# Mutating a minibinder against a bacterial SGNH/GDSL hydrolase

The starting design is a helical minibinder of 75 residues. It lays its third helix against a largely helical patch of its target, a bacterial SGNH/GDSL hydrolase family protein, with further contacts from its first helix.

Target sequence: MTGNWMTPMPSSLALECCRWERGILSGLSKSASQPMMTSKPLRMLTLGDSYTIGSGLPADDSWPYQLTSQLRQKGIKIADPVIIAQSGWTSLNLIEALNSNPPSGSFNLVSLQIGVNDQYEKIEPSVYAENFRDLLDRSISFSRKGAEGVLVLSIPDWSVTPHGGEFDRSQVQEELDQYNAINLAAARLRGVEYIDLTSSSRFAEQYPELLADDGLHPTWEMYWNWTGLIQPAALSIFRSS

Starting design: MRSRDIGGITQSRLRRYLRRIFPDDYEELEEEVYERFLERREEEGSDGPMTDEELDELLEEVLIAYALRLYAARR

Here is the predicted structure of the unmutated complex.
Amino acid sequence: MTGNWMTPMPSSLALECCRWERGILSGLSKSASQPMMTSKPLRMLTLGDSYTIGSGLPADDSWPYQLTSQLRQKGIKIADPVIIAQSGWTSLNLIEALNSNPPSGSFNLVSLQIGVNDQYEKIEPSVYAENFRDLLDRSISFSRKGAEGVLVLSIPDWSVTPHGGEFDRSQVQEELDQYNAINLAAARLRGVEYIDLTSSSRFAEQYPELLADDGLHPTWEMYWNWTGLIQPAALSIFRSS
Amino acid sequence: MRSRDIGGITQSRLRRYLRRIFPDDYEELEEEVYERFLERREEEGSDGPMTDEELDELLEEVLIAYALRLYAARR
């Protein structure tokens, strides 16, 4: 277990810490009675960029579809994922997409993975932080269980890839760490689970077959590895529904 | 409306939160929140207990700094 700094946060503590007792506890009391979900398939919303939509691959090879198939094999009645993601999207692009065409209904699981393109474009970290907080608050609002149903996925380390060879590796890594630290802090403050994919993504340096022909984006196998990291949290969310 | 006081109820909740999440570092993190709060009050020339909004902002700053140290150690 290499992620000692990532301790799971209890939902009750997060609610008390993030809004102190004022808005969060009051809102929970107003929505305490939820319809039973046993008659409808569970729903997953995945928000992001090329790493979410699975650029360069058939949709079935992206991690949201791979995870969905794995959950079905474990007996979970779950619909196809709703994916709001596009290659090249920054945090602002994702905000604008959600403004223009918001997802309908509520979801049992919402994932958010964004920020690599903000780092690539050198978007000022304070501007990025505002955008990420907005996206995370929206992700919570789409989740039927609020923060308990939301997962933040860390930004992959593209600096170790062949594409990254054109860049200063230590500078890219330092910048990615800053964006990832922003994401981790925002998640912890809101009681949202944070999943570290960054360490796993570095295996692409030793195993270039994990990358597509563009020398940057994952293959189906790399996404399969990510589902192994995501699935325990997803199972916990779905089985407690 | 509830205003949070750094020396009372707010301190108890902050410490409990940090201890649960970061059992090995919570005292250092709590101290950093207080240090940044005092710096902010000095810069603003203001008095009064820490507000909920100020606590959220300062805690986020401290957690970002902490996360950066963790990521740097793992590179």

Along helix 3, binder residues L59, L63, I64, A67 and L68 cover a nonpolar strip made of target A181, I182, L184, A185 and L189. Binder Y71 hydrogen-bonds to target Y194, while binder E60, R74 and R75 form salt bridges with target R133, D196 and D177, respectively. From helix 1, binder Y17 and I21 meet target R188, and binder R13 pairs with target E21.

Every structure and every change in binding described here is computed, not measured. Each round mutates the running best, initially the starting design. Residues belong to the binder unless marked as the target's.

## Round 1: E60K, A67K, R75N

Q: Where does this variant stand relative to the running best?

A: Behind it in predicted binding, so the starting design stays. K60 and N75 lose the salt bridges to target R133 and D177. The binder adopts a different pose, in which position 67 leaves target A181 and L184 to pair with target D61 and touch target W220.

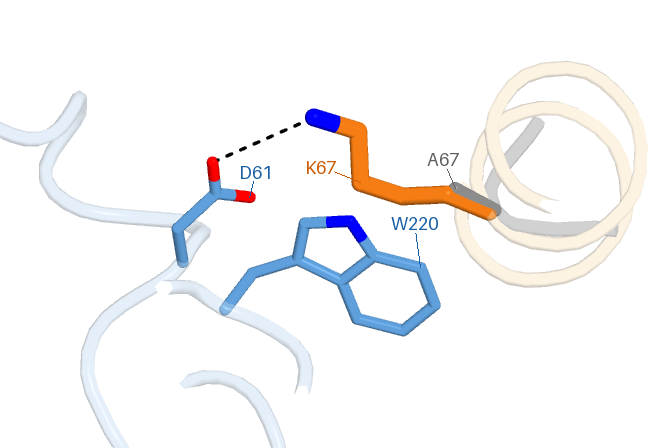
A67K near target D61 and W220, with the old binder laid onto the new pose, the old side chain gray, the new one orange and target residues blue. These views use one predicted model apiece and draw its polar contacts as dashes; only those that persist from model to model count as bonds in the text.

## Round 2: R20P, E60T, L70Q

Q: Is this variant a stronger binder?

A: No, it is predicted to be far weaker, and it cannot be placed reliably. Only E60 has steady contacts to lose, with target R133 and L189. Threonine cannot keep the salt bridge, and proline may also disrupt helix 1.

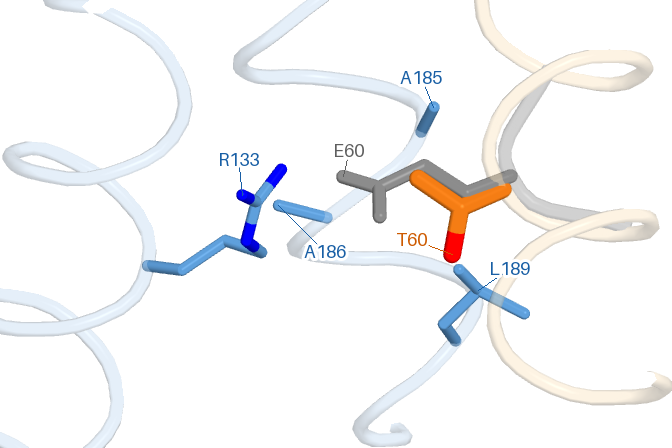
E60T laid onto the earlier pose, beside target R133, A185, A186 and L189.

## Round 3: R4Y, D52E, I64D

Q: True or false: these mutations leave the binder behind the running best.

A: True, it is expected to bind far less well, and its position is uncertain. R4 and D52 have no steady partners, whereas I64 rests on target A181 and I182. Burying a charged aspartate on that nonpolar surface is the likeliest cost.

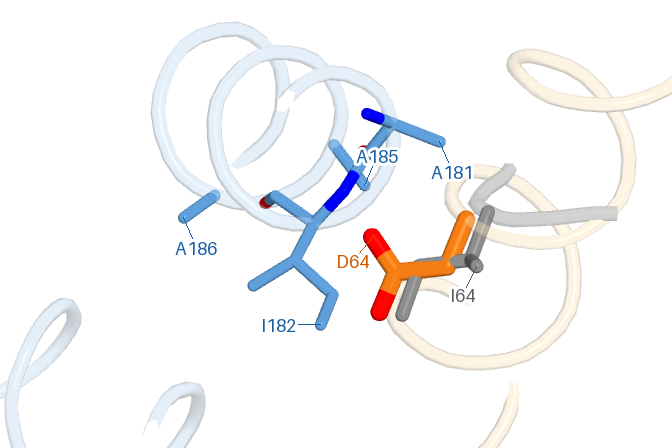
I64D laid onto the earlier pose, beside target A181, I182, A185 and A186.

## Round 4: T10K, L70Q, Y71L

Q: How does this variant compare with the running best?

A: It is ahead in predicted binding, and all three mutations carry forward. L71 gives up tyrosine's hydrogen bond to target Y194, keeps target D177 and N180, and adds target A181. The pose shifts, moving I64 from target A181 to target A185. K10 and Q70 make no steady contact, so a better fit for leucine is plausible, though not tested alone.

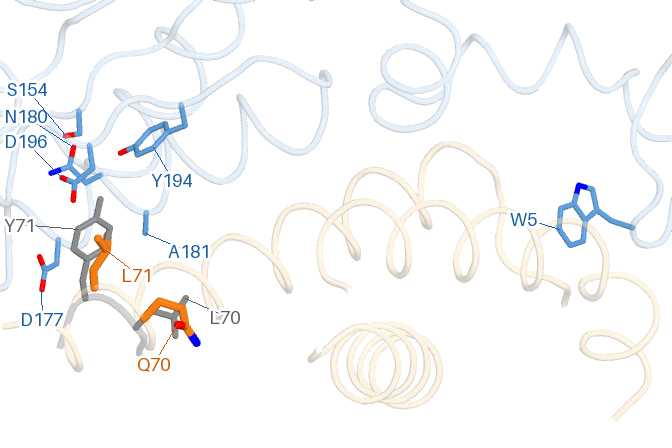
Y71L and L70Q, with target residues including D177, N180, A181 and Y194.

## Round 5: L63I, L68M, L71I

Q: Do these mutations make a stronger binder?

A: No, it is modelled as weaker. All three positions keep their target neighbours, but the binder shifts, and among other changes Y17 leaves target W20 and R74 loses its hydrogen bond to target S199. The contacts give no clear cause, though isoleucine, which branches near the backbone, may suit this helix less than leucine.

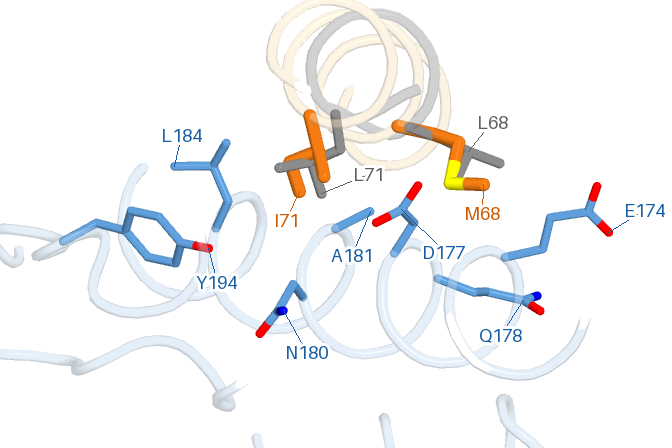
L71I and L68M, with target residues including D177, Q178, N180 and A181.

## Round 6: K10R, R13N, R75Q

Q: True or false: this variant binds less well than the running best.

A: True, and the predicted loss is large. N13 drops arginine's contacts with target L15, W20 and E21. Q75 keeps only a hydrogen bond to target D177, where arginine has a salt bridge and also touches target Q173 and E174. Position 10 still has no partner, so the two lost arginines probably matter more.

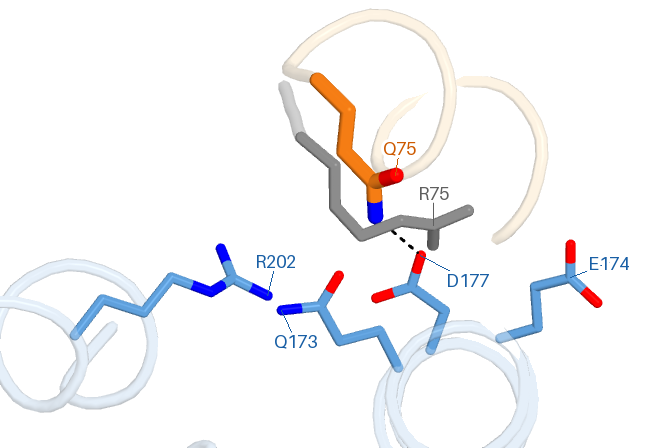
R75Q beside target Q173, E174, D177 and R202.

## Round 7: R13L, D52W, R75S

Q: Where do these mutations put the design relative to the running best?

A: Far behind in computed binding. Position 13 trades target L15, W20 and E21 for target L13 and C17, and position 52 moves from target C18 to target S11 and A14. S75 loses every steady contact, including the bridge to target D177. The new packing apparently fails to repay these losses.

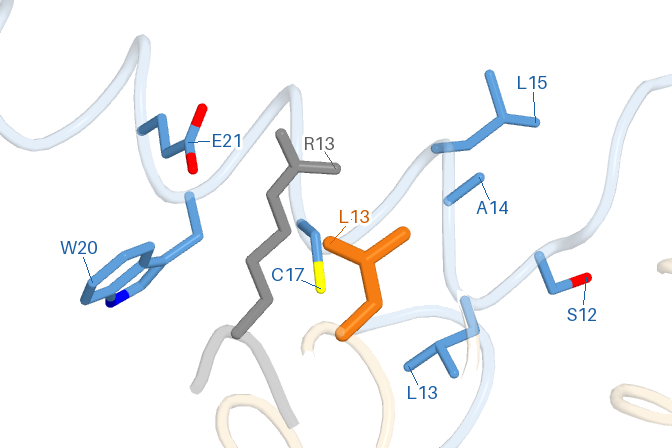
R13L, with target residues including L13, L15, C17, W20 and E21.

## Round 8: D52M, E60N, A72E

Q: Does this variant bind more strongly?

A: No, it is predicted to bind much more weakly, with no dependable placement. D52, which touches target C18, is replaced, and neutral N60 cannot form the salt bridge to target R133. A72 only grazes target D177, but a glutamate there might be repelled by it.

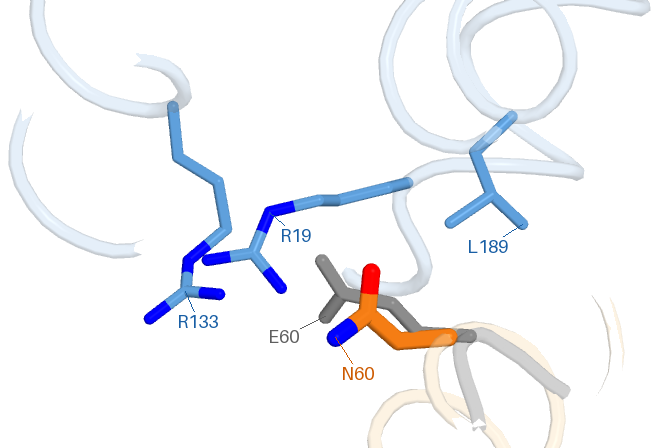
E60N laid onto the earlier pose, beside target R19, R133 and L189.

## Round 9: Y17F, L63W

Q: True or false: with this pair, binding falls short of the running best.

A: True, predicted binding falls far short, and the pose is unresolved. Y17 lies against target W20 and I24 and hydrogen-bonds to the backbone of target R188, while phenylalanine lacks its hydroxyl. Tryptophan may also be too bulky for L63's place on target A185 and L189.

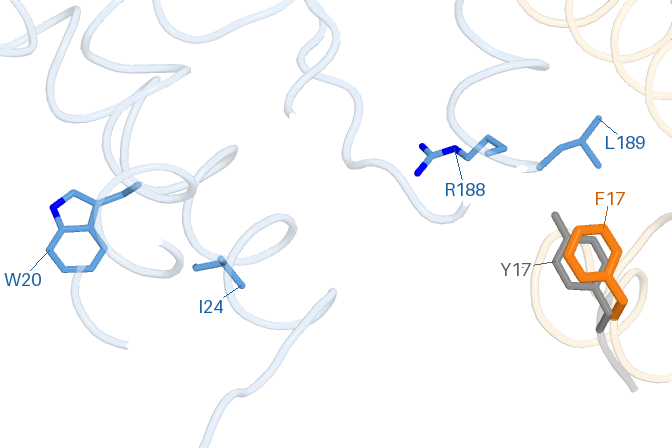
Y17F beside target W20, I24, R188 and L189.

## Round 10: R13F, L68Q, R74H

Q: Is this variant ahead of, behind or level with the running best?

A: Behind in modelled binding. F13 loses target L15, W20 and E21, and Q68 keeps target Q178 and A181 but loses target D177. H74 retains neither the salt bridge to target D196 nor the hydrogen bond to target S199. Any of these losses could contribute.

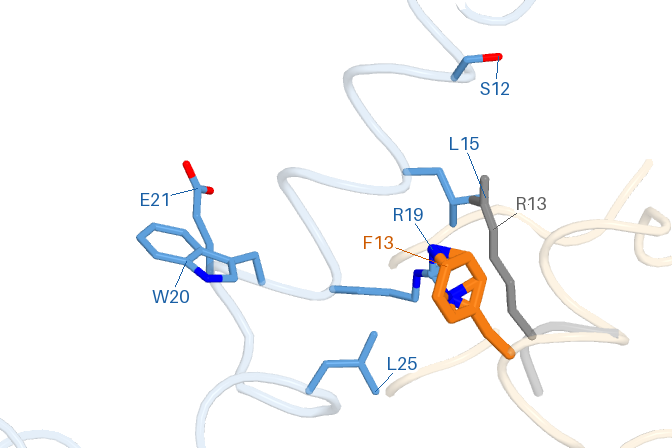
R13F, with target residues including L15, W20 and E21.

## Round 11: R20K, L59P

Q: Does this pair strengthen binding?

A: No, binding is expected to be far weaker, and no trustworthy pose emerges. In the running best, R20 touches target I24 and L59 rests against target W20 and L189. Lysine is a mild substitution, so suspicion falls on proline, which removes leucine's bulk and may kink helix 3.

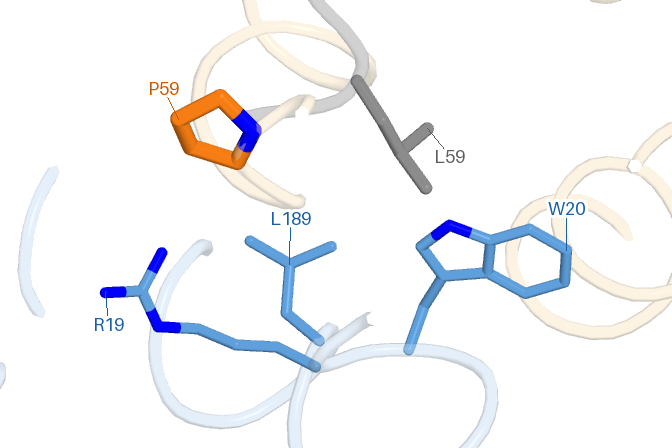
L59P laid onto the earlier pose, beside target R19, W20 and L189.

## Round 12: Y17I, Q70E

Q: True or false: this variant binds less well than the running best.

A: False, it is predicted to bind better, and both mutations carry forward. I17 gives up target W20, I24 and the backbone bond to target R188, and only brushes target L189. In the shifted pose, however, R20 hydrogen-bonds to the backbone of target R188 and L189, and I21 meets target R188. This may outweigh the losses, which include R74's bond to target S199. E70 has no steady partner in this model.

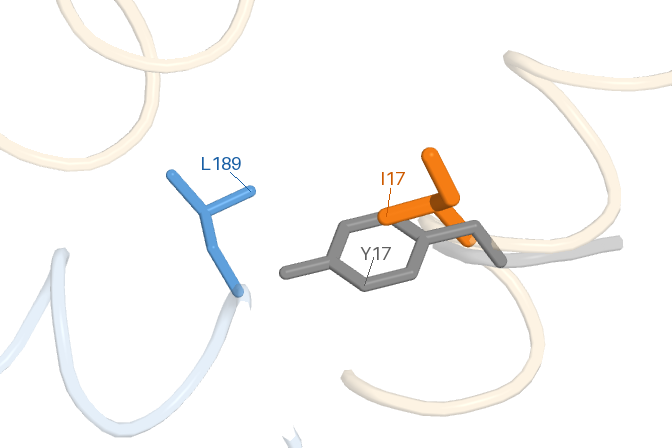
Y17I beside target L189, with the old binder laid onto the new pose.

## Round 13: G8E, S12A, Y66A

Q: Where does this variant stand against the running best?

A: Ahead in predicted binding, so all three mutations are kept. None of these positions steadily touches the target before or after, although I64 regains target A185. Contacts explain little here. Glutamate and alanine favor helices more than glycine and serine do, so they may steady helix 1.

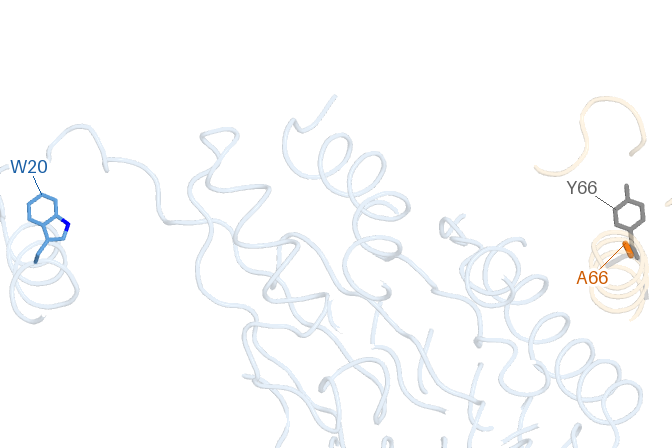
Y66A, shown with target W20.

## Round 14: I21V, E60D, L68E

Q: Is this variant a stronger binder?

A: No, it is computed to be weaker. V21 still touches target R188, D60 still pairs with target R133, and E68 keeps its neighbours, though it puts a negative charge beside target D177. Elsewhere, L59 loses target L189, L63 and I64 lose target A185, and R74 and R75 approach target R188 and R202. Looser packing and like-charge repulsion may both contribute.

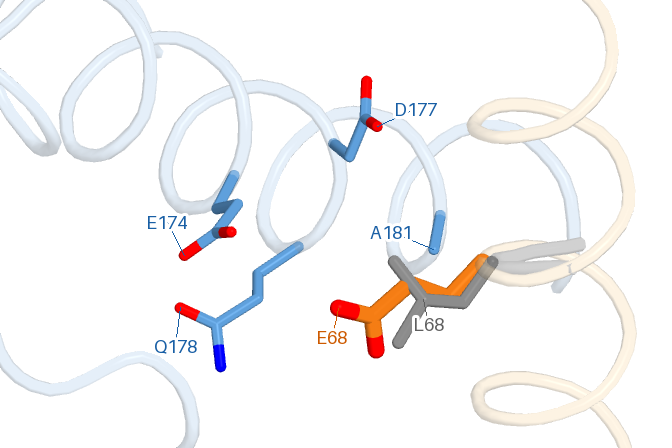
L68E beside target E174, D177, Q178 and A181.

## Round 15: R20Y, E60D, L71H

Q: True or false: these mutations weaken binding relative to the running best.

A: True, by a wide predicted margin, and the binder's placement becomes doubtful. Tyrosine is unlikely to reproduce R20's bonds to the backbone of target R188 and L189. D60 has a shorter reach toward target R133, and H71 puts a polar ring where leucine fits against target D177, N180 and A181.

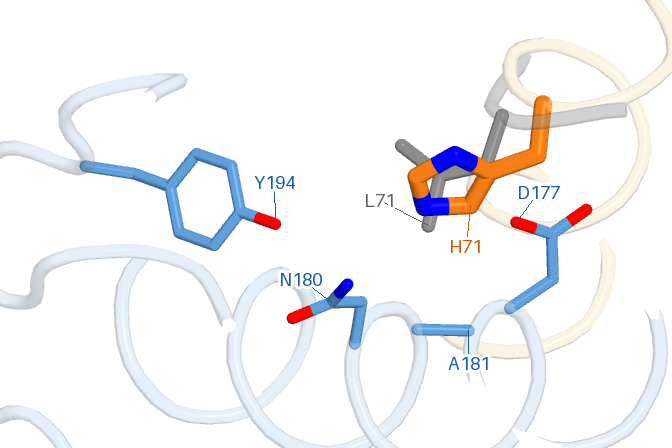
L71H laid onto the earlier pose, beside target D177, N180, A181 and Y194.

## Round 16: A67R, L68E, L71R

Q: How does this variant rank against the running best?

A: Far behind in predicted binding, with no clear seat on the target. A67, L68 and L71 all touch target A181. Surrounding that small nonpolar residue with long, charged side chains probably spoils the close fit between the helices.

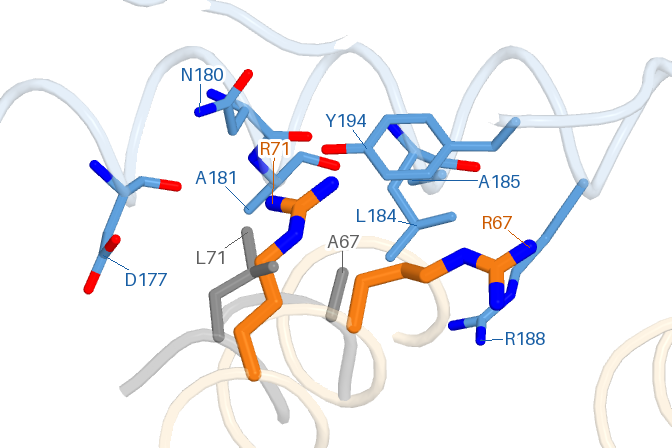
A67R and L71R laid onto the earlier pose, with target residues including D177, N180, A181 and L184.

## Round 17: I17F, I64M, A67L

Q: Do these mutations give tighter binding?

A: No, predicted binding is much weaker, and the complex cannot be modelled with confidence. In the running best, I17 touches target L189, I64 touches target I182 and A185, and A67 nestles against target A181 and L184. All the replacements are nonpolar, which suggests a problem of size or shape.

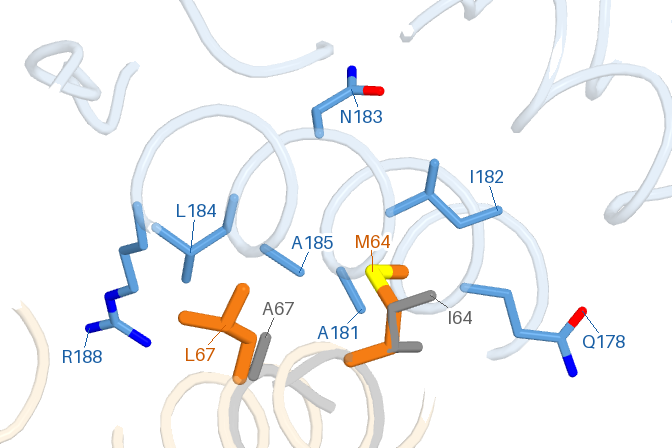
A67L and I64M laid onto the earlier pose, with target residues including A181, I182, L184 and A185.

## The final design

The best design overall comes from round 13 and is predicted to bind far better than the start. It carries G8E, T10K, S12A, Y17I, Y66A, L70E (by way of Q70) and Y71L. Its interface is modelled with confidence and also shows F22 against target R188 and E70 forming a salt bridge with that same arginine.

Final sequence: MRSRDIGEIKQARLRRILRRIFPDDYEELEEEVYERFLERREEEGSDGPMTDEELDELLEEVLIAAALRELAARR

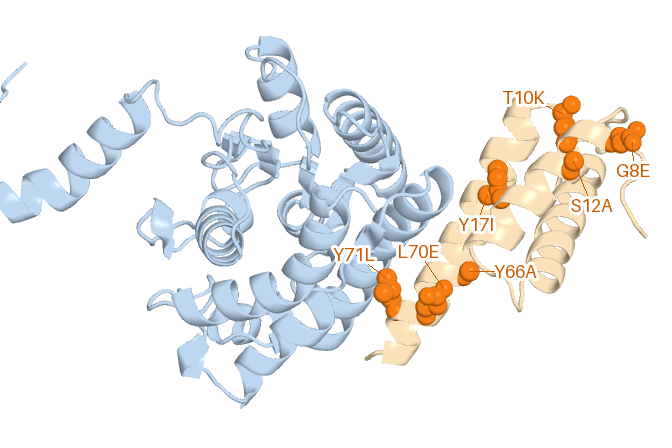
The final complex, with the target pale blue, the binder pale orange and side chains that differ from the start as orange spheres.

## What this target wants from a binder

The predictions favor an unbroken helix with a closely fitting nonpolar face over target A181 to L189: leucine at 59, 63, 68 and 71, isoleucine at 64 and a small alanine at 67. Around that face they favor complementary charges, with E60, E70, R74 and R75 meeting target R133, R188, D196 and D177, respectively. From helix 1, they favor aliphatic I17 and I21 against target L189 and R188, with R20 bonding to the backbone there.

They disfavor variants that add charge or bulk to the nonpolar face, put proline in a helix or phenylalanine at 17, or replace E60 or the arginines at 13, 74 and 75. Because every round combines mutations, each preference is an inference about that position rather than an isolated effect.